Designing a nanobody against a bacterial endonuclease

The target is an endonuclease from bacteria, with this sequence: MYTVYALYNTKHQKIYVGQTQDLSARLQMHRDKVFKGYTSKFDGDWIVIYSEPAKTRSEALKREKALKSYRGREFIKQQIPL

The starting nanobody, numbered sequentially along its chain, is: QVQLVESGGGLVQAGGSLRLSCAASGFTLSIVSVRWYRQAPGKEREWVAAIISLVDITYYADSVKGRFTISRDNAKNTVYLQMNSLKPEDTAVYYCNVVVGPDLSAPPQYWGQGTQVTVSA

Computed backbone of the complex, before any changes:
Amino acid sequence: MYTVYALYNTKHQKIYVGQTQDLSARLQMHRDKVFKGYTSKFDGDWIVIYSEPAKTRSEALKREKALKSYRGREFIKQQIPL
Amino acid sequence: QVQLVESGGGLVQAGGSLRLSCAASGFTLSIVSVRWYRQAPGKEREWVAAIISLVDITYYADSVKGRFTISRDNAKNTVYLQMNSLKPEDTAVYYCNVVVGPDLSAPPQYWGQGTQVTVSA
């Protein structure tokens, strides 16, 4: 099973969308700044604000793309709890 | 038809406890994030706690950390807010809120009618 997820950086008000088979391990890698990608470019806390399941990698990639669209990002902004 | 109904509010003395419930109908709570907000008289509505869809990751406002616990019972399609060590400043109407899942074309948010919590000194 895959998880499609959204992170929010509270300091910079940035949103990151990703997908993974192990969200706990992936979140730890974000916290430790193991990735040299987008989330490592911004200091401050990245919190999980959204997740949804996907049964296949193909489904997860389609959902990731949809959530990165304008309408998807507007939907994610409404998930911010703060 | 999507509905949220809060319950469990009441009058309690400082130091006491209450458990609020947010029961959902018309959708499944396990696949959405659920948030609690509160609004005291003359104040803006403020966020209290959240439980994130699917993964049960929880977040709390600083003012309630260590005292309040949000949890989910999927069998009852209900989210709870356990409130311990209540203070007069916790007095407010408490609301639960969801944003409906992955259907990006649907209305994005639903609110319940609220439940009054009053904490006397």
């Amino acid at each position: 099973m895959y998880t499609v997820y959204a992170l929010y950086n509270t300091k910079h008000q940035k949103i990151y969308v990703g997908q993974t088979q192990d969200l706990s391990a992936r979140l730890q890698m974000h916290r430790d700044k193991v990735f040299k990608g987008y989330t490592s470019k911004f200091d401050g806390d990245w919190i999980v604000i959204y997740s949804e399941p996907a049964k296949t990698r193909s489904e997860a990639l389609k959902r990731e793309k949809a959530l990165k669209s304008y309408r998807g990002r507007e939907f994610i902004k409404q998930q911010i709890p703060l | 038809q999507v509905q949220l109904v809060e319950s469990g509010g009441g009058l309690v003395q400082a130091g006491g406890s209450l458990r609020l419930s947010c029961a959902a109908s018309g959708f499944t709570l396990s696949i959405v994030s659920v948030r609690w907000y509160r609004q005291a008289p003359g104040k803006e509505r403020e966020w209290v706690a959240a439980i994130i869809s699917l993964v049960d990751i929880t977040y709390y406002a600083d003012s309630v950390k260590g005292r309040f616990t949000i949890s989910r019972d999927n069998a009852k399609n209900t989210v709870y807010l356990q409130m311990n060590s209540l203070k007069p400043e916790d007095t407010a109407v408490y609301y639960c809120n969801v944003v409906v899942g992955p259907d990006l074309s649907a209305p994005p948010q639903y609110w319940g009618q609220g439940t009054q919590v009053t904490v006397s000194a």

All structures and effects on binding described here are computed rather than measured.

1. Q: What do Arg35Lys in CDR1 and Leu104Arg in CDR3 do to the predicted strength of the complex? A: Nothing notable, so the starting design remains the current lead. Lys35 keeps arginine's hydrogen bond to the backbone of target Gln78, but loses the bond to target Ile80 and the packing against Pro81. Leu104 rests on target Phe75, whereas Arg104 finds no lasting partner. The contacts do not explain why these losses cost so little.

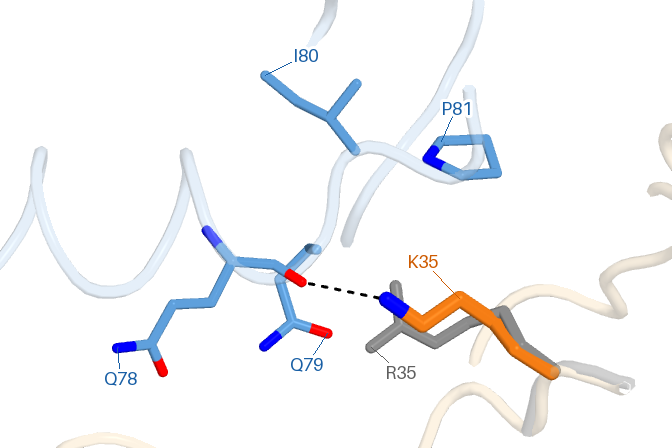
Arg35Lys beside target Gln78, Ile80 and Pro81, with the old side chain gray, the new one orange and target residues blue. The close-ups each come from a single predicted structure, whose polar contacts are dashed; the text follows the consensus of the predictions, so the two can differ.

2. Q: Which better describes the Leu54Gly variant in CDR2: a stronger predicted binder than the current lead, or a weaker one? A: Neither; it is predicted to bind equivalently, and the edit is not kept. Leu54 lies against Glu52 and Pro53 on a target strand, while glycine only grazes target Ser51. That packing appears dispensable in this design.

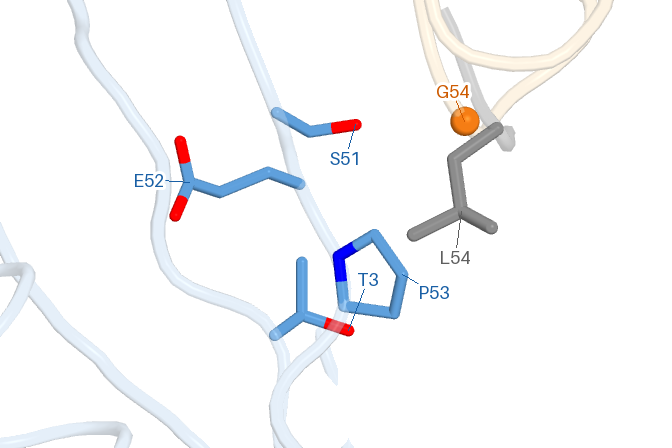
Leu54Gly near target Ser51, Glu52 and Pro53.

3. Q: Would a variant with Val55Asn in CDR2 and Val99Leu in CDR3 be expected to bind less well than the current lead? A: Yes, less well, and both valines stay. Val55 contacts target Leu23, and Val99 sits against the target's helical Phe75, Gln78 and Gln79. The variant cannot be placed reliably on the target. Added polarity at 55 or added bulk at 99 could be responsible.

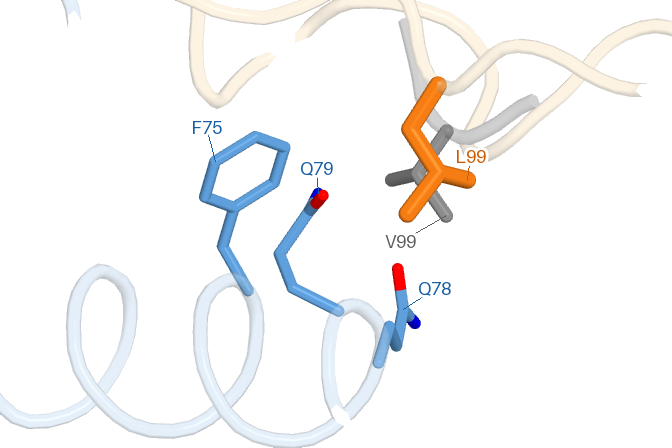
Val99Leu with target Phe75, Gln78 and Gln79.

4. Q: What does Ser33Asn in CDR1 do to the modelled strength of the complex? A: Strengthens it, and this variant becomes the current lead. Serine only brushes target Ile49 and Gln79, whereas asparagine hydrogen-bonds to the backbone of Ile49 and to Gln79. Its longer side chain and amide group seem to let it bridge a target strand and helix.

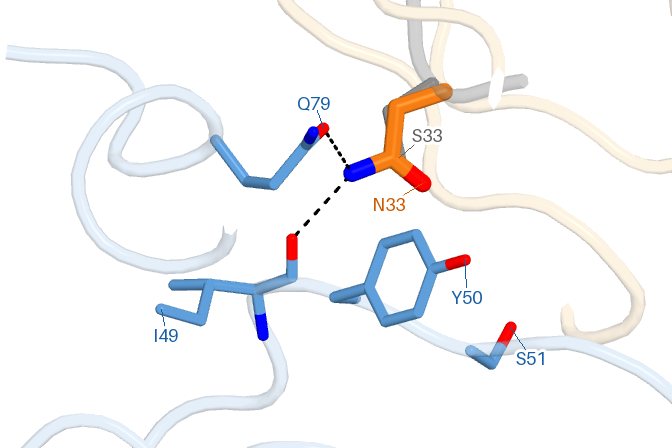
Ser33Asn with target Ile49, Tyr50 and Gln79.

5. Q: Is the Tyr59Arg variant in CDR2 predicted to be a stronger binder than the current lead, or a weaker one? A: A far weaker one, so Tyr59 stays. Tyrosine lies against target Ile47, Val48 and Pro81 and hydrogen-bonds to the Val48 backbone. With arginine, no dependable arrangement of the complex emerges. A flexible, charged side chain is probably a poor substitute for a ring on this nonpolar patch.

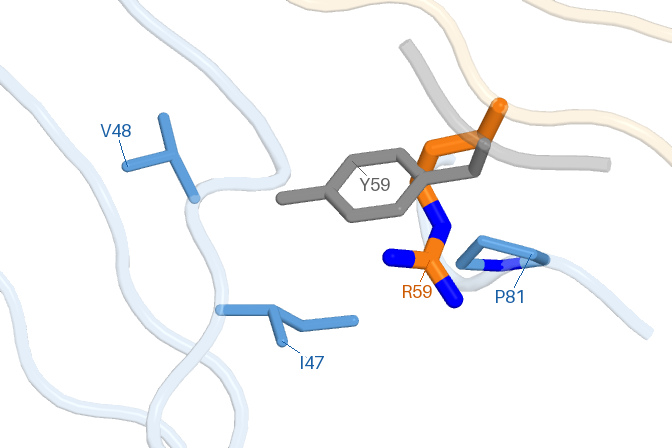
Tyr59Arg beside target Ile47, Val48 and Pro81.

6. Q: Would Ile57Val in CDR2 with Pro107Ile in CDR3 be expected to make the current lead bind less well? A: No, it is predicted to bind better, and both edits are carried forward. Pro107 has no stable partner, but Ile107 settles against the target's helical Arg71 and Phe75. The shorter Val57 loosens its contact with target Val48. Elsewhere, binder Ile31 meets target Pro53, the Gly101 backbone bonds to target Arg63, and Val99 trades packing on target Gln79 for a backbone hydrogen bond. The new nonpolar contact at 107 is a plausible cause, though neither edit is tested alone.

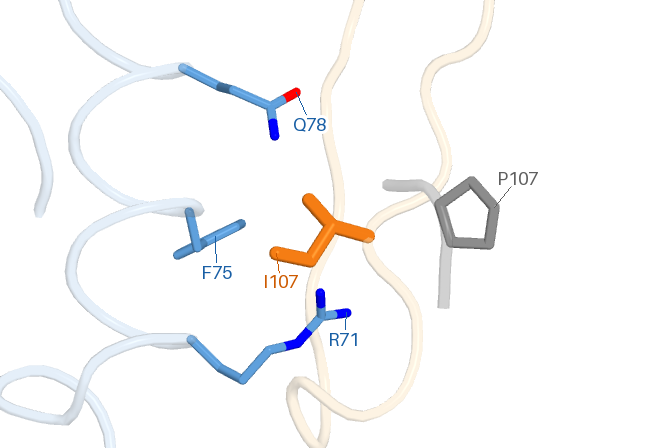
Pro107Ile with target Arg71, Phe75 and Gln78.

7. Q: What does Asn33Tyr do to the computed strength of the complex? A: Weakens it greatly, and Asn33 is retained. Asparagine bonds to target Ile49 and Gln79, while the tyrosine variant has no trustworthy placement. A site that accepts serine and prefers asparagine likely lacks room for an aromatic ring.

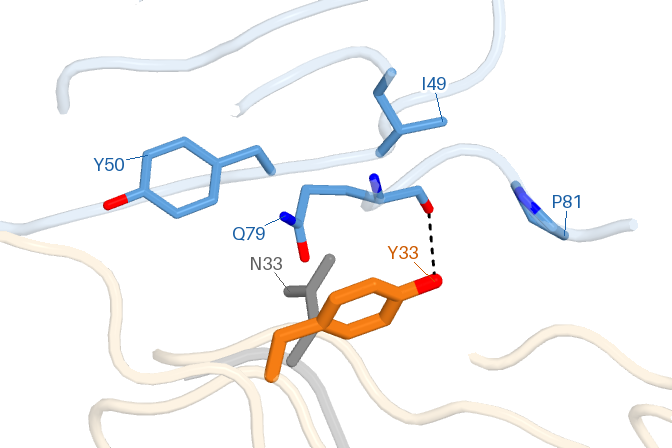
Asn33Tyr near target Ile49, Tyr50, Gln79 and Pro81.

8. Q: With Tyr59Phe in CDR2 and Ala106Ser in CDR3, is the predicted binding stronger or weaker than the current lead's? A: Neither; it is about equal, and the lead is unchanged. Lacking the hydroxyl, Phe59 loses the bond to the target's Val48 backbone. It still touches target Ile47, and exchanges Val48 and Pro81 for Ile80. Residue 106 skims target Arg71 either way. This suggests that the ring at 59 matters more than its hydrogen bond.

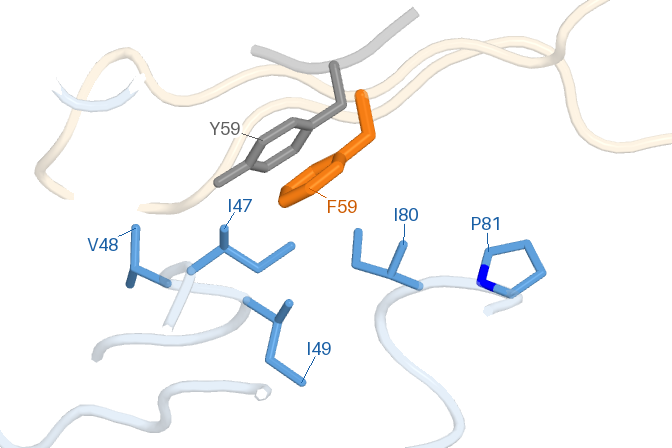
Tyr59Phe with target Ile47, Val48, Ile80 and Pro81.

9. Q: Would the Leu54Val variant be predicted to bind less well than the current lead? A: Yes, less well, so Leu54 stays. Leucine spans target Ser51, Glu52 and Pro53, while valine misses Ser51. In CDR3, Gly101 loses its bond to target Arg63, and Leu104 its bond and packing with target Arg71. Since glycine is tolerated in trial 2, lost bulk alone is an incomplete explanation; valine's branching near the backbone, or the changed lead, may matter.

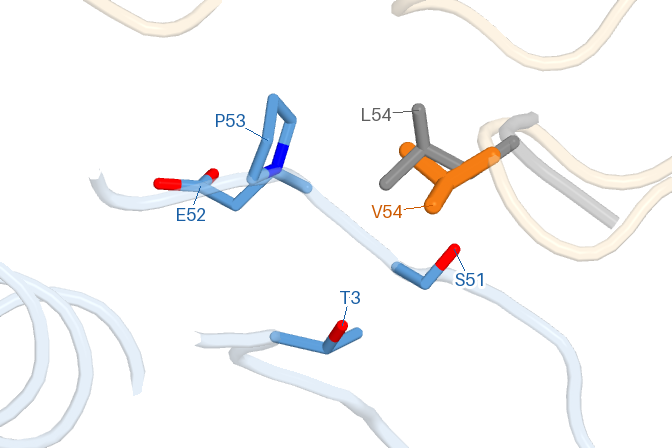
Leu54Val beside target Ser51, Glu52 and Pro53.

10. Q: What do Leu54Gly and Tyr59Trp together do to the predicted strength of the complex? A: They weaken it sharply, and both are dropped. Gly54 gives up leucine's packing along target Ser51 to Pro53. Trp59 keeps target Ile47, Pro81 and the bond to the Val48 backbone, but no longer packs against Val48. Binder Ile31 also leaves target Pro53, and the backbone bonds from Val99 and Gly101 to target Gln79 and Arg63 disappear. The larger ring, a looser CDR2 or both may shift the binder.

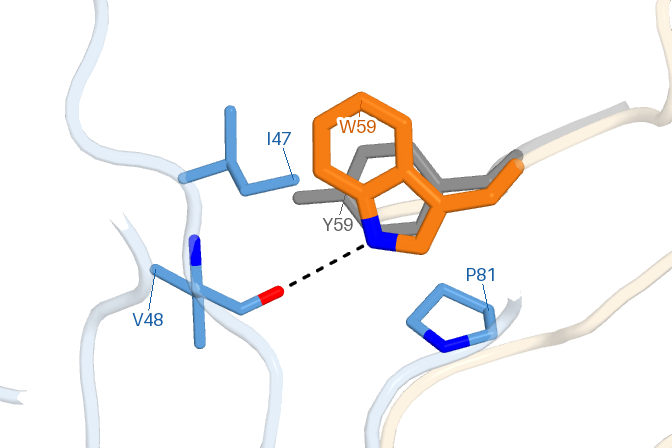
Tyr59Trp with target Ile47, Val48 and Pro81.

11. Q: Which better describes Ser53Asn in CDR2: a stronger modelled binder than the current lead, or a weaker one? A: A weaker one, and serine stays. Both residues hydrogen-bond to target Ser51 through backbone and side chain, yet binder Ile31, Val99 and Gly101 lose the same contacts as in trial 10. Accommodating a larger residue against the target strand may displace the other loops.

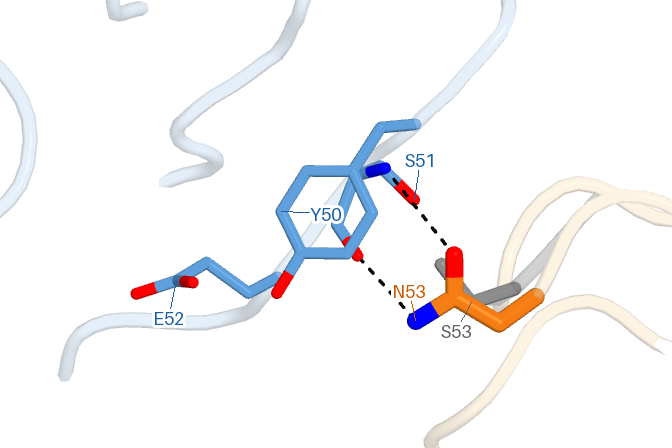
Ser53Asn beside target Tyr50, Ser51 and Glu52.

12. Q: Would a variant with Ile52Tyr, Val57Ile and Ile107Arg be expected to bind less well than the current lead? A: Yes, far less well, and none is kept. In the lead, CDR2's Ile52 rests on target Ile49 and Tyr50, Val57 grazes target Val48, and Ile107 meets target Arg71 and Phe75. The variant's position on the target is uncertain. Crowding at 52 or repulsion between Arg107 and target Arg71 is plausible, but the effects cannot be separated.

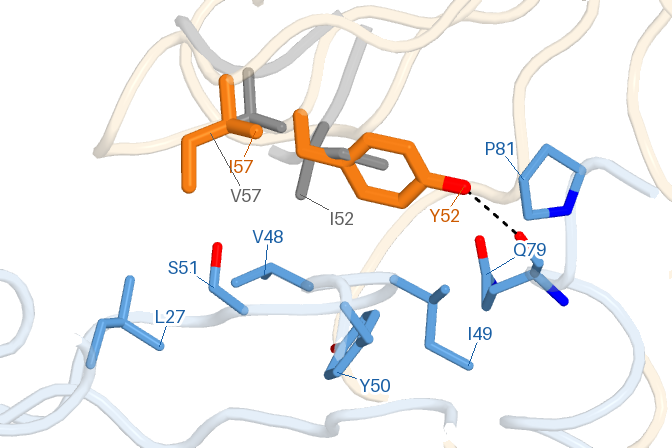
Ile52Tyr and Val57Ile with target Val48, Ile49 and Tyr50.

13. Q: What does Ala106Gly do to the modelled strength of the complex? A: Weakens it, so alanine remains. Its faint contact with target Arg71 vanishes, as do the links from binder Ile31, Val99 and Gly101 to target Pro53, Gln79 and Arg63. Since serine appears tolerated here, glycine may make CDR3 too flexible.

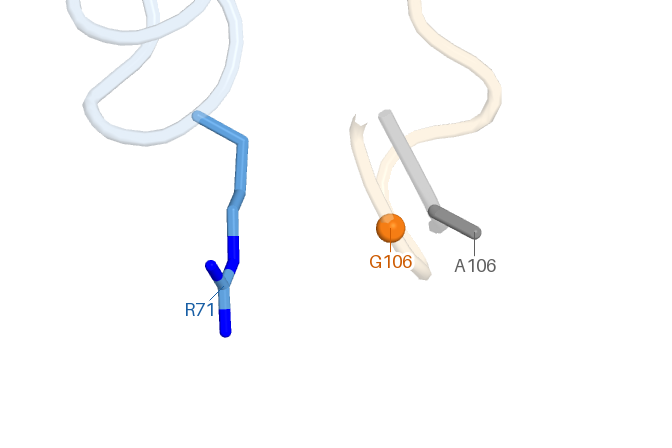
Ala106Gly near target Arg71.

14. Q: Is the Ser53Lys variant a stronger or a weaker predicted binder than the current lead? A: A much weaker one, and it is set aside. Lysine keeps the backbone bond to target Ser51 and adds packing against Tyr50 and Glu52, but loses serine's side-chain bond. Binder Ile31, Val99 and Gly101 again lose their links. As with asparagine, extra bulk here seems to disturb the wider interface.

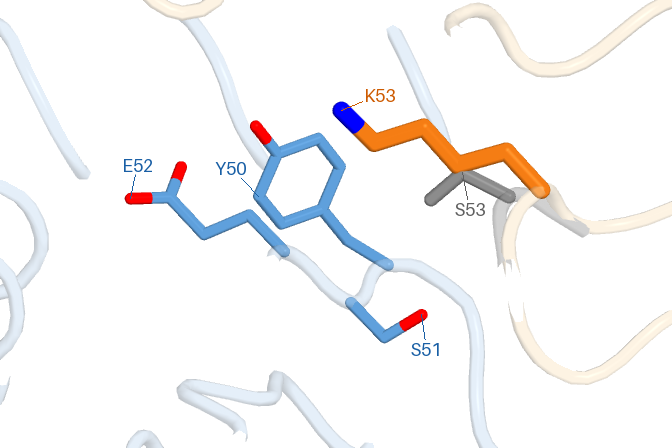
Ser53Lys with target Tyr50, Ser51 and Glu52.

15. Q: Would the variant combining Leu54Gly with Val100Ser in CDR3 be predicted to bind less well than the current lead? A: Yes, less well, and the lead stands. Leucine's packing along the target strand shrinks to a light touch on Ser51, while residue 100 stays at the fringe of target Phe75. The same Ile31, Val99 and Gly101 links are lost. Leu54 may support contacts that the design in trial 2 lacks, though Val100Ser could also contribute.

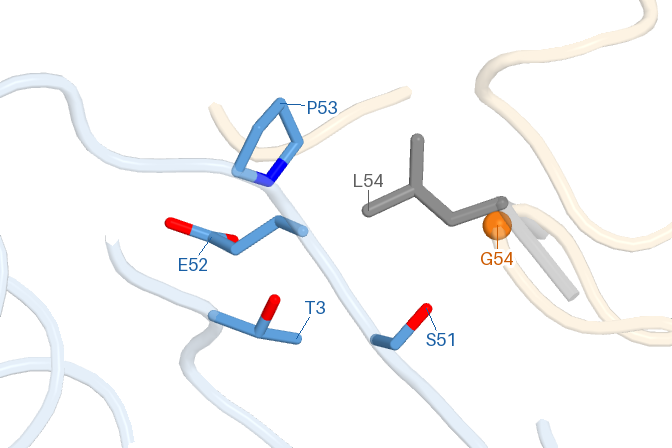
Leu54Gly beside target Thr3, Ser51, Glu52 and Pro53.

16. Q: What does Pro102Leu in CDR3 do to the predicted strength of the complex? A: Strengthens it, and the edit joins the current lead. Proline's backbone bond to target Arg63 gives way to a glancing contact, and binder Val99 loses its packing on target Gln78 and its bond to Gln79. These contacts do not explain the gain; release from proline's backbone constraint is one possibility.

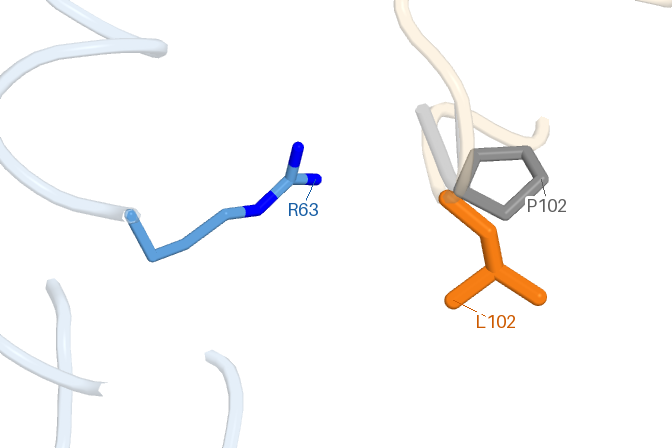
Pro102Leu near target Arg63.

17. Q: Do Val32Asn in CDR1, Asp56Gly in CDR2 and Val100Asn in CDR3 give a stronger computed binder than the current lead, or a weaker one? A: A stronger binder, and all three are carried forward. Residues 32 and 56 have no persistent target contact before or after, and 100 still only skirts target Phe75. However, binder Val55 gains packing on target Val48 and a backbone bond to target Ser51. Glycine next door may let CDR2 turn more snugly, but no single edit can be credited.

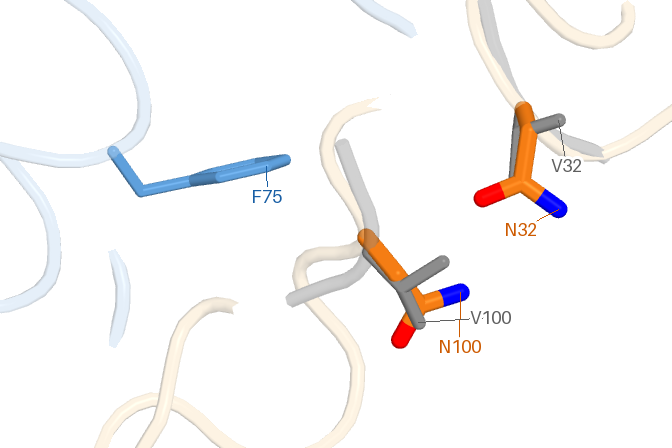
Val100Asn and Val32Asn, shown with target Phe75.

18. Q: Would the Ser53Ala variant be expected to bind less well than the current lead? A: No, about as well, and Ser53 stays. Alanine keeps the backbone bond to target Ser51 and loses the one made by serine's hydroxyl. Alongside the asparagine and lysine results, this suggests that small size matters more here than side-chain hydrogen bonding.

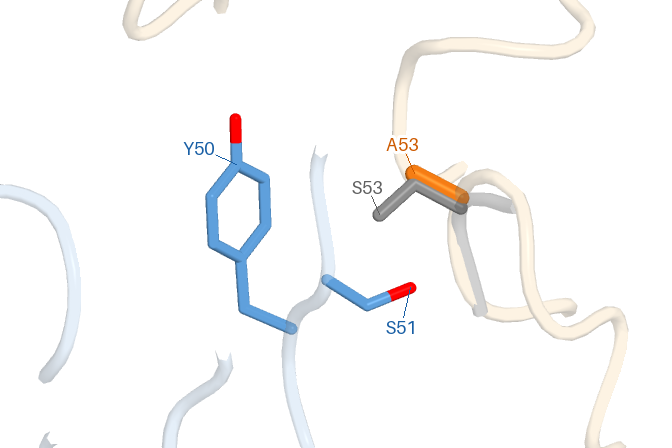
Ser53Ala beside target Tyr50 and Ser51.

The best design comes from trial 17 and is predicted to bind far better than the start. It carries Val32Asn, Ser33Asn, Asp56Gly, Ile57Val, Val100Asn, Pro102Leu and Pro107Ile, and its sequence is: QVQLVESGGGLVQAGGSLRLSCAASGFTLSINNVRWYRQAPGKEREWVAAIISLVGVTYYADSVKGRFTISRDNAKNTVYLQMNSLKPEDTAVYYCNVVNGLDLSAIPQYWGQGTQVTVSA

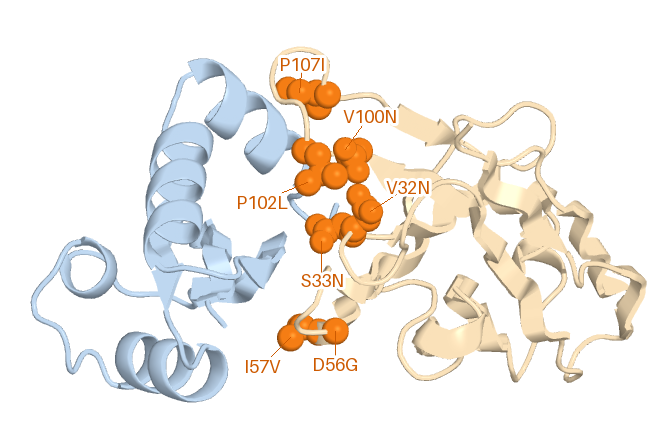
The whole final complex, with the target pale blue, the binder pale orange and side chains that differ from the start as orange spheres.

The predictions favor a binder that grips both the target's Ile47 to Pro53 strand and its helical surface around Phe75. Between them, they favor asparagine at binder position 33, bonding to target Ile49 and Gln79. Along the strand, they favor serine or alanine at 53, leucine at 54, and tyrosine or perhaps phenylalanine at 59, with Ile52 and Val55 supplying nonpolar packing.

On the helical side, the best model surrounds target Phe75 with the aliphatic Val99, Leu104 and Ile107, while the CDR3 backbone bonds to target Arg63 and Arg71. Binder Arg35 bonds to target Gln78, and framework Trp47 covers target Pro81 and Leu82. Leu102 and the combination of Asn32, Gly56 and Asn100 are also favored, despite little direct contact.

The predictions argue against tyrosine at 33, larger residues at 53, valine at 54, arginine at 59 and glycine at 106.